# A minibinder against the SecDF P1 head subdomain

The surface this binder covers is a set of strands and adjoining loops on a SecDF P1 head subdomain-containing protein from Enterobacteriaceae. It mixes small polar side chains and exposed backbone with hydrophobic and charged residues.

Target sequence: MFLRAVFSIAMLIPVHAWADKGDFTFQIADSVNAIPSACVASLEYSPKDEFDSENVFLSLNSECAKPLTQLTRQNIGKTAIIFYRGNALSPVVITSALGITFRISSKQIPRVILLQMLNDYGVTLKVNG

Starting minibinder, 63 residues: SEEEAREFFKRLRKQFLKYASEEAYKEFLRKIAFDFEFGDIESLEELEENSKKVIESLKKEAQ

This is the structural model for those sequences.
């Protein structure tokens, strides 16, 4: 009886809803550019430092990065809006053609969305700091 | 030179703050620092050219 109740709770928890890592979307002007999770080579998190800087760093596979490099080169000075699983993150001004690594300021990202992103990508958090 | 860079950033700050907040300027500086660190900007000339485009975009939005 107790084991069956535990299994029922565990089966009702949508563990199978951990289908995969989430996708990013970059919107620059009228262009919407999907970044599927398969294109993310790594995701790193830099907690708030002494200069009040908190960031997520995305590194993409080079084949996935090429269209974004070209797009950002043509749109320097414009604002991009980045989404994670359809949730708007921080807007960012394009200051250069992007390489394979993006910096996303995470200070203004809702904590629930940030934690979901880090958990989805298996990023280990440093809690002491 | 370092003196030329210092003078550039002094002028940049004045121009930027005509159209945007101090907080936006600090974030812009963080992006520039990252661009240099990761090699996305390779020269001061490229930085100056890109910064002019950013300022022009801010100016258009203010109009």
């Amino acid at each position: 009886m107790f084991l069956r109740a535990v299994f029922s709770i565990a089966m009702l928890i949508p563990v199978h809803a951990w289908a995969d890592k989430g996708d990013f979307t970059f919107q620059i002007a009228d262009s919407v550019n999907a970044i599927p999770s398969a294109c993310v080579a790594s995701l790193e998190y830099s907690p708030k430092d002494e200069f009040d800087s908190e960031n997520v760093f995305l590194s993409l596979n080079s084949e996935c990065a090429k269209p974004l490099t070209q797009l950002t080169r043509q749109n320097i000075g414009k604002t991009a809006i980045i989404f994670y699983r359809g949730n708007a993150l921080s807007p960012v001004v394009i200051t250069s053609a992007l390489g394979i690594t993006f910096r996303i300021s995470s200070k203004q990202i809702p904590r629930v969305i940030l934690l979901q992103m880090l958990n989805d990508y298996g990023v280990t958090l440093k809690v002491n700091g | 030179s370092e003196e030329e860079a210092r003078e550039f950033f002094k002028r940049l700050r004045k121009q930027f703050l005509k159209y945007a907040s101090e907080e936006a300027y600090k974030e812009f500086l963080r992006k520039i620092a990252f661009d240099f660190e990761f090699g996305d900007i390779e020269s001061l000339e490229e930085l100056e050219e890109n910064s002019k485009k950013v300022i022009e975009s801010l100016k258009k939005e203010a109009q």

The binder meets this surface with helix 2, helix 3 and the loop between them. All structures and outcomes here are computed rather than measured. Each variant makes one swap in the working design, the best so far, and is compared with it.

## 1. N50F

Variant N50F behaves as a compromised binder in the prediction. Asn50, on helix 3, rests against target Ile76 and hydrogen-bonds to the backbone of target Thr95. The variant cannot be placed reliably, but phenylalanine's side chain could not make that bond.

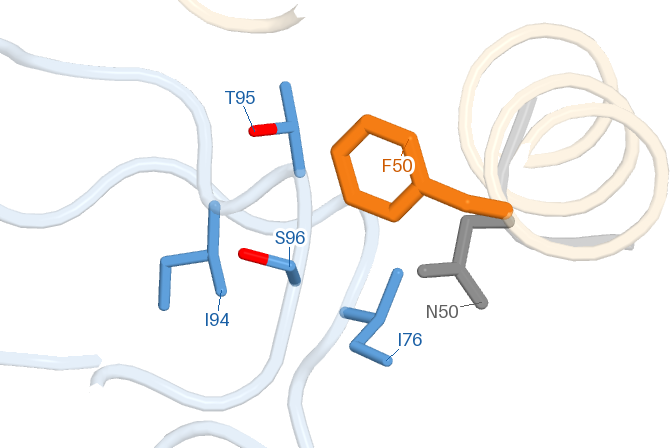
N50F laid onto the earlier design's pose, with the old side chain gray, the new one orange and target Ile76, Ile94, Thr95 and Ser96 blue. Dashes in these pictures mark polar contacts in a single prediction; only those that persist from model to model count as bonds in the text.

## 2. V54W

Predicted binding after V54W is reduced. Val54, a turn further along helix 3, fits against target Gly77 and Val93. No dependable arrangement emerges with tryptophan, which is probably too large for the space.

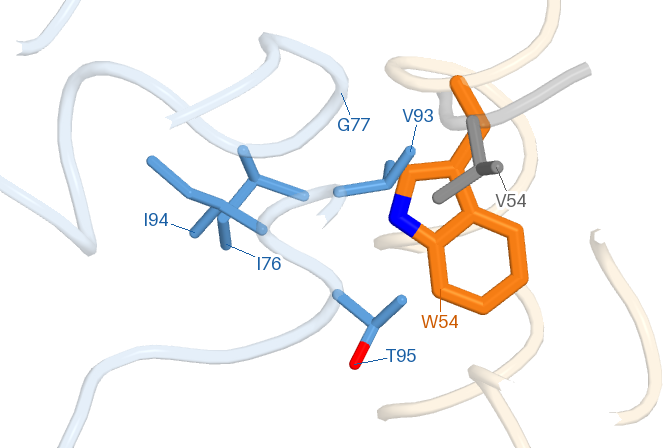
V54W beside target Ile76, Gly77 and Val93.

## 3. D40Q

For D40Q, the computed change in binding is an increase. In the binder's loop, Asp40 hydrogen-bonds to the backbone of target Gly99. Glutamine keeps that bond, adds others to target Ser96 and the Ala97 backbone, and lies against Leu98. Its longer reach and ability to donate hydrogen bonds seem to suit this target loop. The swap is carried forward.

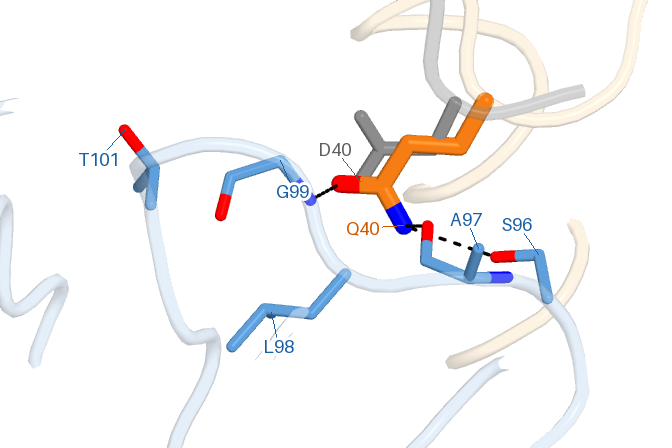
D40Q with target Ser96, Ala97, Leu98 and Gly99.

## 4. F38G

Here we examine F38G, which greatly diminishes predicted binding. Phe38, late in helix 2, leans on target Thr101, and with glycine the complex is uncertain. Either the lost contact or glycine's tendency to loosen a helix could be responsible.

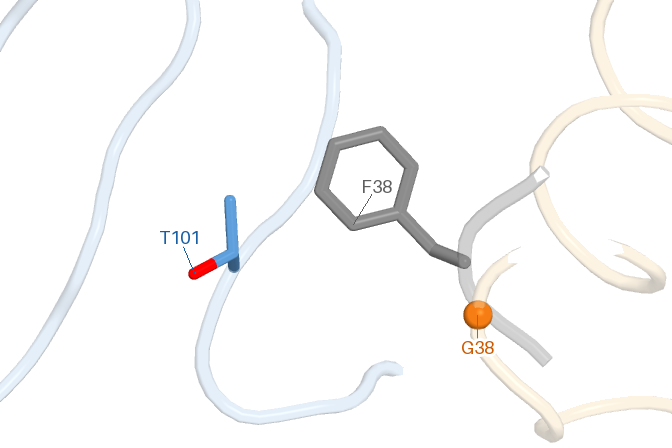
F38G next to target Thr101.

## 5. F34W

My expectation is that F34W weakens binding. Phe34, on helix 2, sits against target Phe57, Thr101 and Arg103. Tryptophan loses Thr101, and binder Gln40 loses its bond to target Gly99, suggesting that the larger ring disturbs the fit nearby.

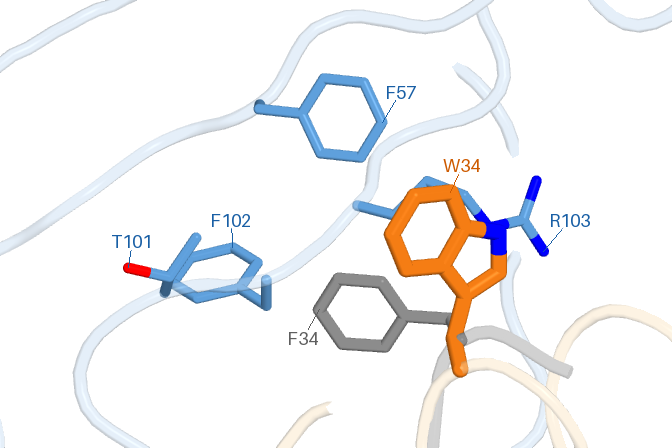
F34W among target Phe57, Thr101, Phe102 and Arg103.

## 6. F34K

Variant F34K is modelled as a poorer binder. It has no trustworthy placement, but I suspect lysine both forfeits the ring's packing and brings an unwelcome positive charge toward target Arg103.

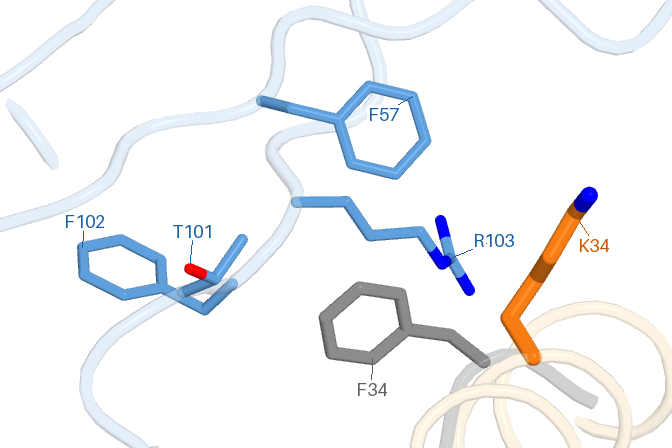
F34K with target Phe57, Thr101 and Arg103.

## 7. S57Q

After S57Q, predicted binding improves. Binder Ser57, on helix 3, hydrogen-bonds to the backbone of target Gly77. Glutamine trades that bond for packing against target Gly77 and Lys78, and the broader contact apparently pays. It joins the working design.

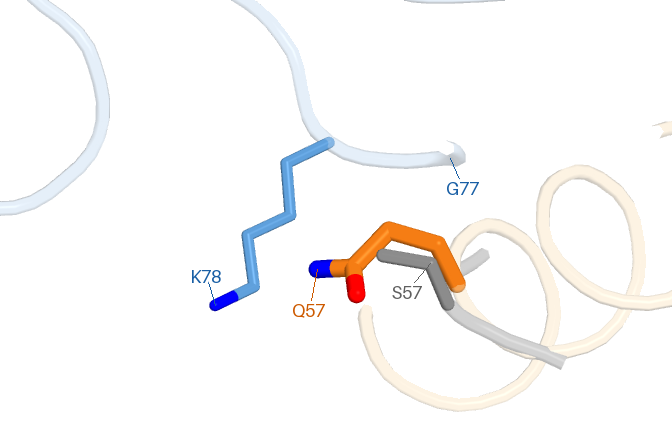
S57Q beside target Gly77 and Lys78.

## 8. N50I

The computed effect of N50I is a large decrease in binding. Isoleucine, like phenylalanine, leaves the binder's position unresolved. That two differently sized hydrophobic residues both suffer points to the hydrogen bond from Asn50 to the target's Thr95 backbone.

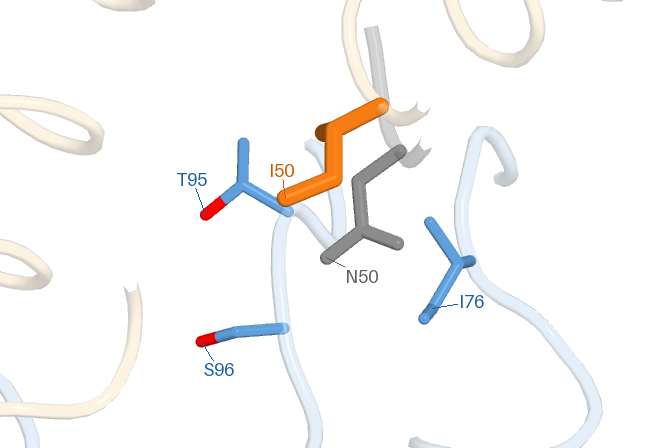
N50I near target Ile76, Thr95 and Ser96.

## 9. Q40N

Here the swap is Q40N, and modelled binding is diminished. Gln40 engages the target loop from Ser96 to Gly99, whereas asparagine only grazes it. The amide is the same but sits on a chain one carbon shorter, so reach is the likely issue.

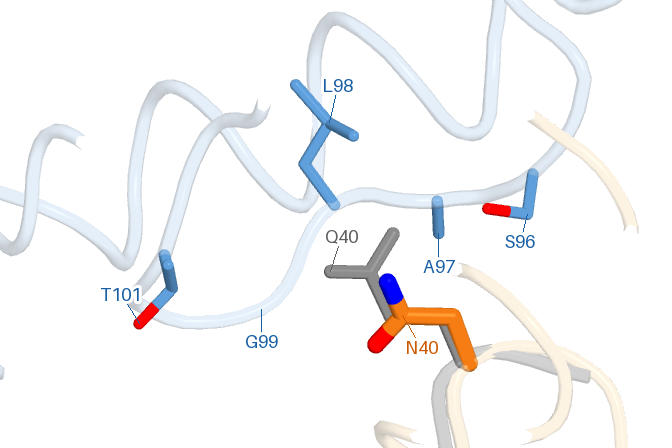
Q40N with target Ser96, Ala97, Leu98 and Gly99.

## 10. F34L

I expect F34L to weaken binding sharply. Leucine keeps contact with target Arg103 but loses Phe57 and Thr101. Binder Glu23 also loses a salt bridge to target Lys107, and binder Lys31 replaces Arg30 as the positive charge near target Arg103. With three replacements faring worse, phenylalanine's size and flat shape appear to matter.

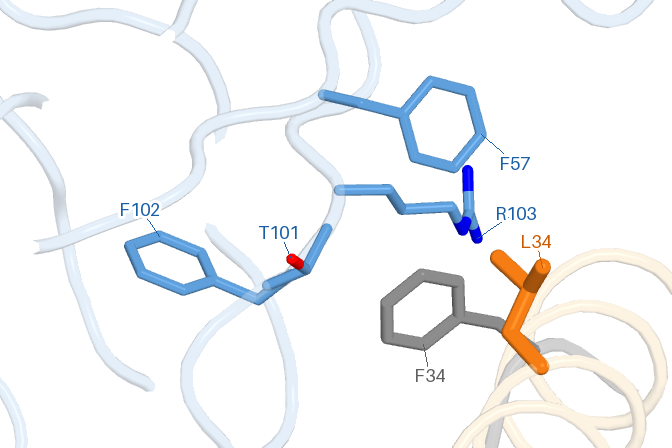
F34L among target Phe57, Thr101 and Arg103.

## 11. R30V

Variant R30V behaves as a severely compromised binder in the prediction. Arg30, on helix 2, bonds to the backbone of target Phe51 and touches target Ser53, despite the like charge of nearby Arg103. Valine gives no convincing complex, perhaps because its side chain cannot hydrogen-bond to this polar patch.

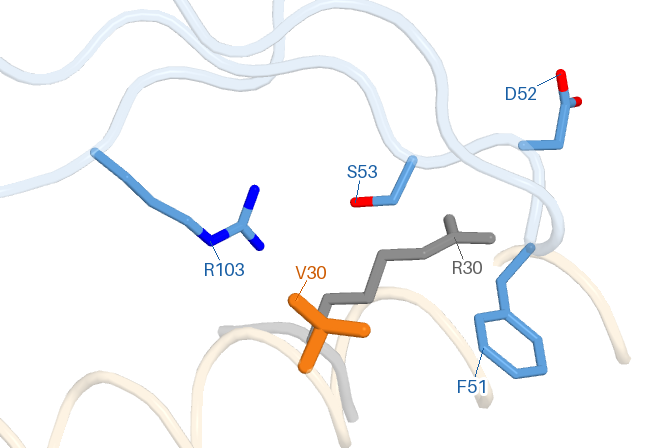
R30V near target Phe51, Asp52, Ser53 and Arg103.

## 12. F28N

Predicted binding after F28N is greatly reduced. Phe28, on helix 2, covers target Thr95, and the variant cannot be docked with confidence. A small amide presumably cannot replace the ring's packing, which may also support the binder's own fold.

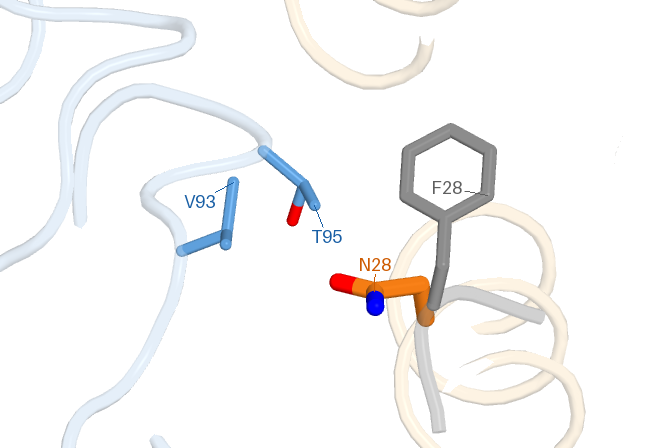
F28N beside target Val93 and Thr95.

## 13. K31Q

For K31Q, computed binding rises. Lys31, on helix 2, contacts target Val92 and Thr95, hydrogen-bonding to the latter. Glutamine retains only the Thr95 packing but gains a hydrogen bond to target Arg103, while binder Arg30 gains one to the target's Asp52 backbone. A neutral amide is plausibly a better neighbour for arginine than lysine is. The swap stays.

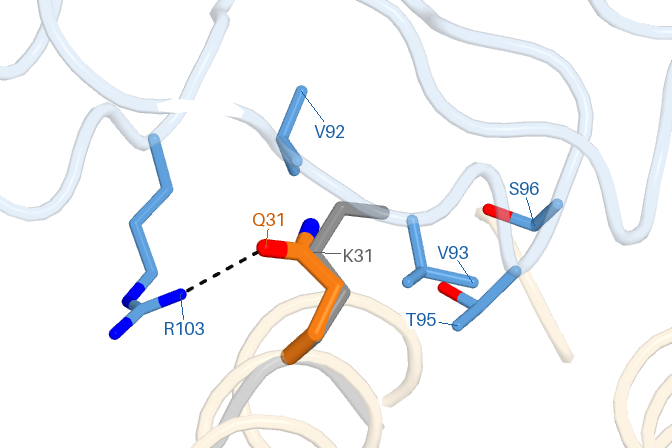
K31Q with target Val92, Thr95 and Arg103.

## 14. F38H

Here we look at F38H, which enhances predicted binding and is kept. Histidine gives up the packing on target Thr101 and finds no lasting partner, though binder Asp35 now nestles against target Ser96. The contacts do not really explain the gain. They do suggest that glycine's trouble here lies more in the helix than in losing Thr101.

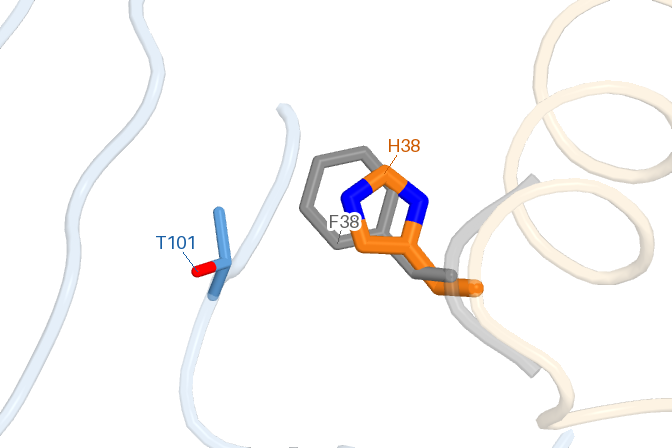
F38H next to target Thr101.

## 15. R30D

My expectation is that R30D leaves binding about unchanged. Aspartate exchanges arginine's contacts for a hydrogen bond to target Ser53, while binder Lys26 picks up target Phe51, Asp52 and Ser53. That compensation, with a side chain that still hydrogen-bonds, may be why aspartate is tolerated and valine is not. The working design keeps Arg30.

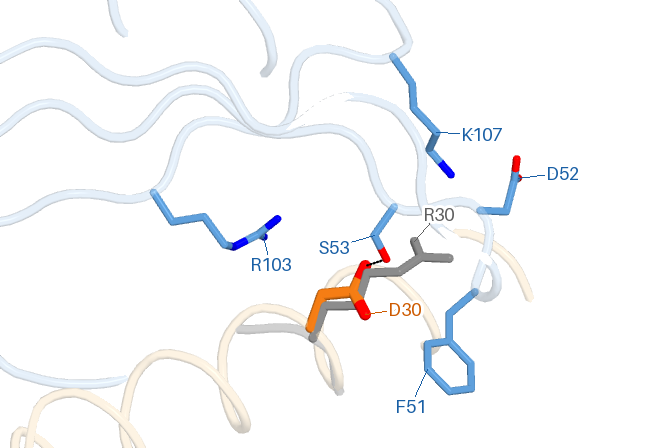
R30D near target Phe51, Asp52, Ser53, Arg103 and Lys107.

## 16. E27W

Variant E27W is modelled as a much poorer binder. Glu27, on helix 2, forms a salt bridge with target Arg103. Tryptophan lies against target Val92 and Arg103 and makes a backbone hydrogen bond with the latter, while binder Arg30 loses its packing there. The new contacts seem a poor substitute for the charge pair.

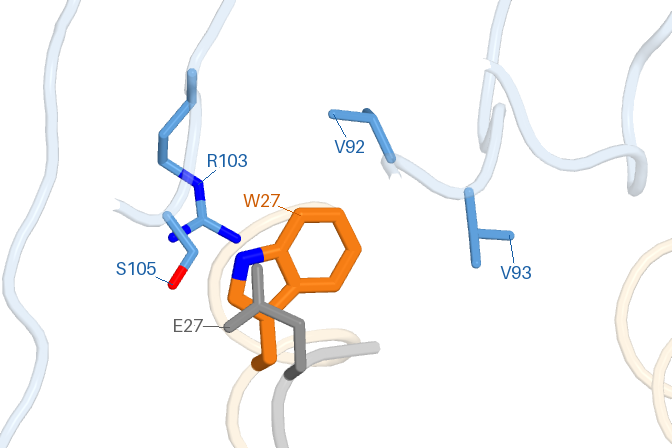
E27W with target Val92, Val93, Arg103 and Ser105.

## 17. Q40R

After Q40R, predicted binding falls. Arginine still touches target Leu98 and bonds to the Thr101 backbone, but loses glutamine's bonds to target Ser96, Ala97 and Gly99. Binder Asp35 also stops packing against Ser96. Arginine appears to overshoot the loop that asparagine struggles to reach.

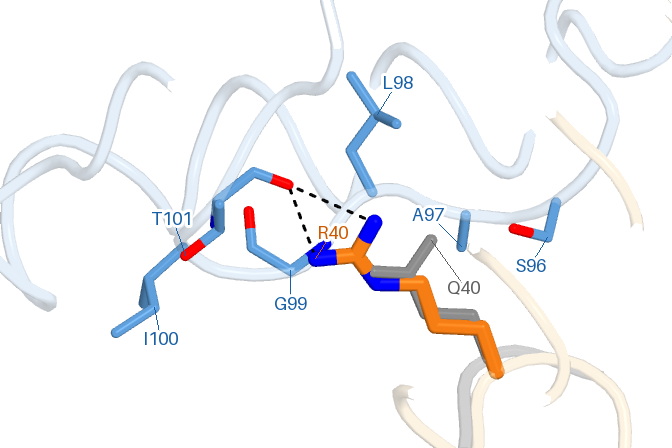
Q40R along the target stretch from Ser96 to Thr101.

## 18. D35E

The computed change for D35E is a steep drop in binding. On helix 2, either acid hydrogen-bonds to target Thr95 and Ser96, but glutamate shifts its packing from Ser96 to Thr95, and binder Gln40 loses its bond to target Gly99. The extra carbon may upset the local fit, although such modest changes only partly explain so large a loss.

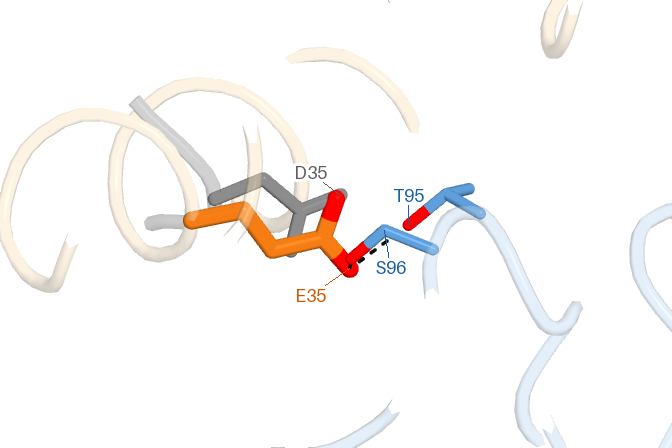
D35E beside target Thr95 and Ser96.

## What the target wants

The best design overall is variant 14, which carries K31Q, F38H, D40Q and S57Q. It has a confidently modelled interface and is predicted to bind far better than the start.

Final sequence: SEEEAREFFKRLRKQFLKYASEEAYKEFLRQIAFDFEHGQIESLEELEENSKKVIEQLKKEAQ

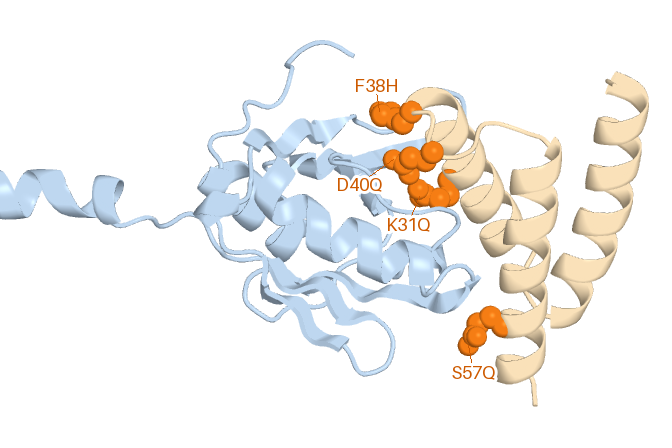
The final complex, with the target pale blue, the binder pale orange and the side chains that differ from the start as orange spheres.

Around target Arg103, the predictions favor a binder with glutamate at 27 for the salt bridge, a neutral glutamine at 31, and phenylalanine at 34, which also spans target Phe57 and Thr101. Around target Thr95 and Ser96, they favor the binder's Phe28 ring and the short hydrogen-bonding side chains of Asp35 and Asn50. Glutamine at binder position 40 seems to have the length that suits the target's Ser96 to Gly99 loop, while the binder's compact Val54 and longer Gln57 cover target Gly77.

Binder position 30 accepts arginine or aspartate, and 38 does best with histidine, even without a steady contact. The predictions argue against valine at 30, glycine at 38, hydrophobic residues at 50, tryptophan at 27, 34 or 54, giving up the rings at 28 or 34, and even a one-carbon lengthening of Asp35 or shortening of Gln40.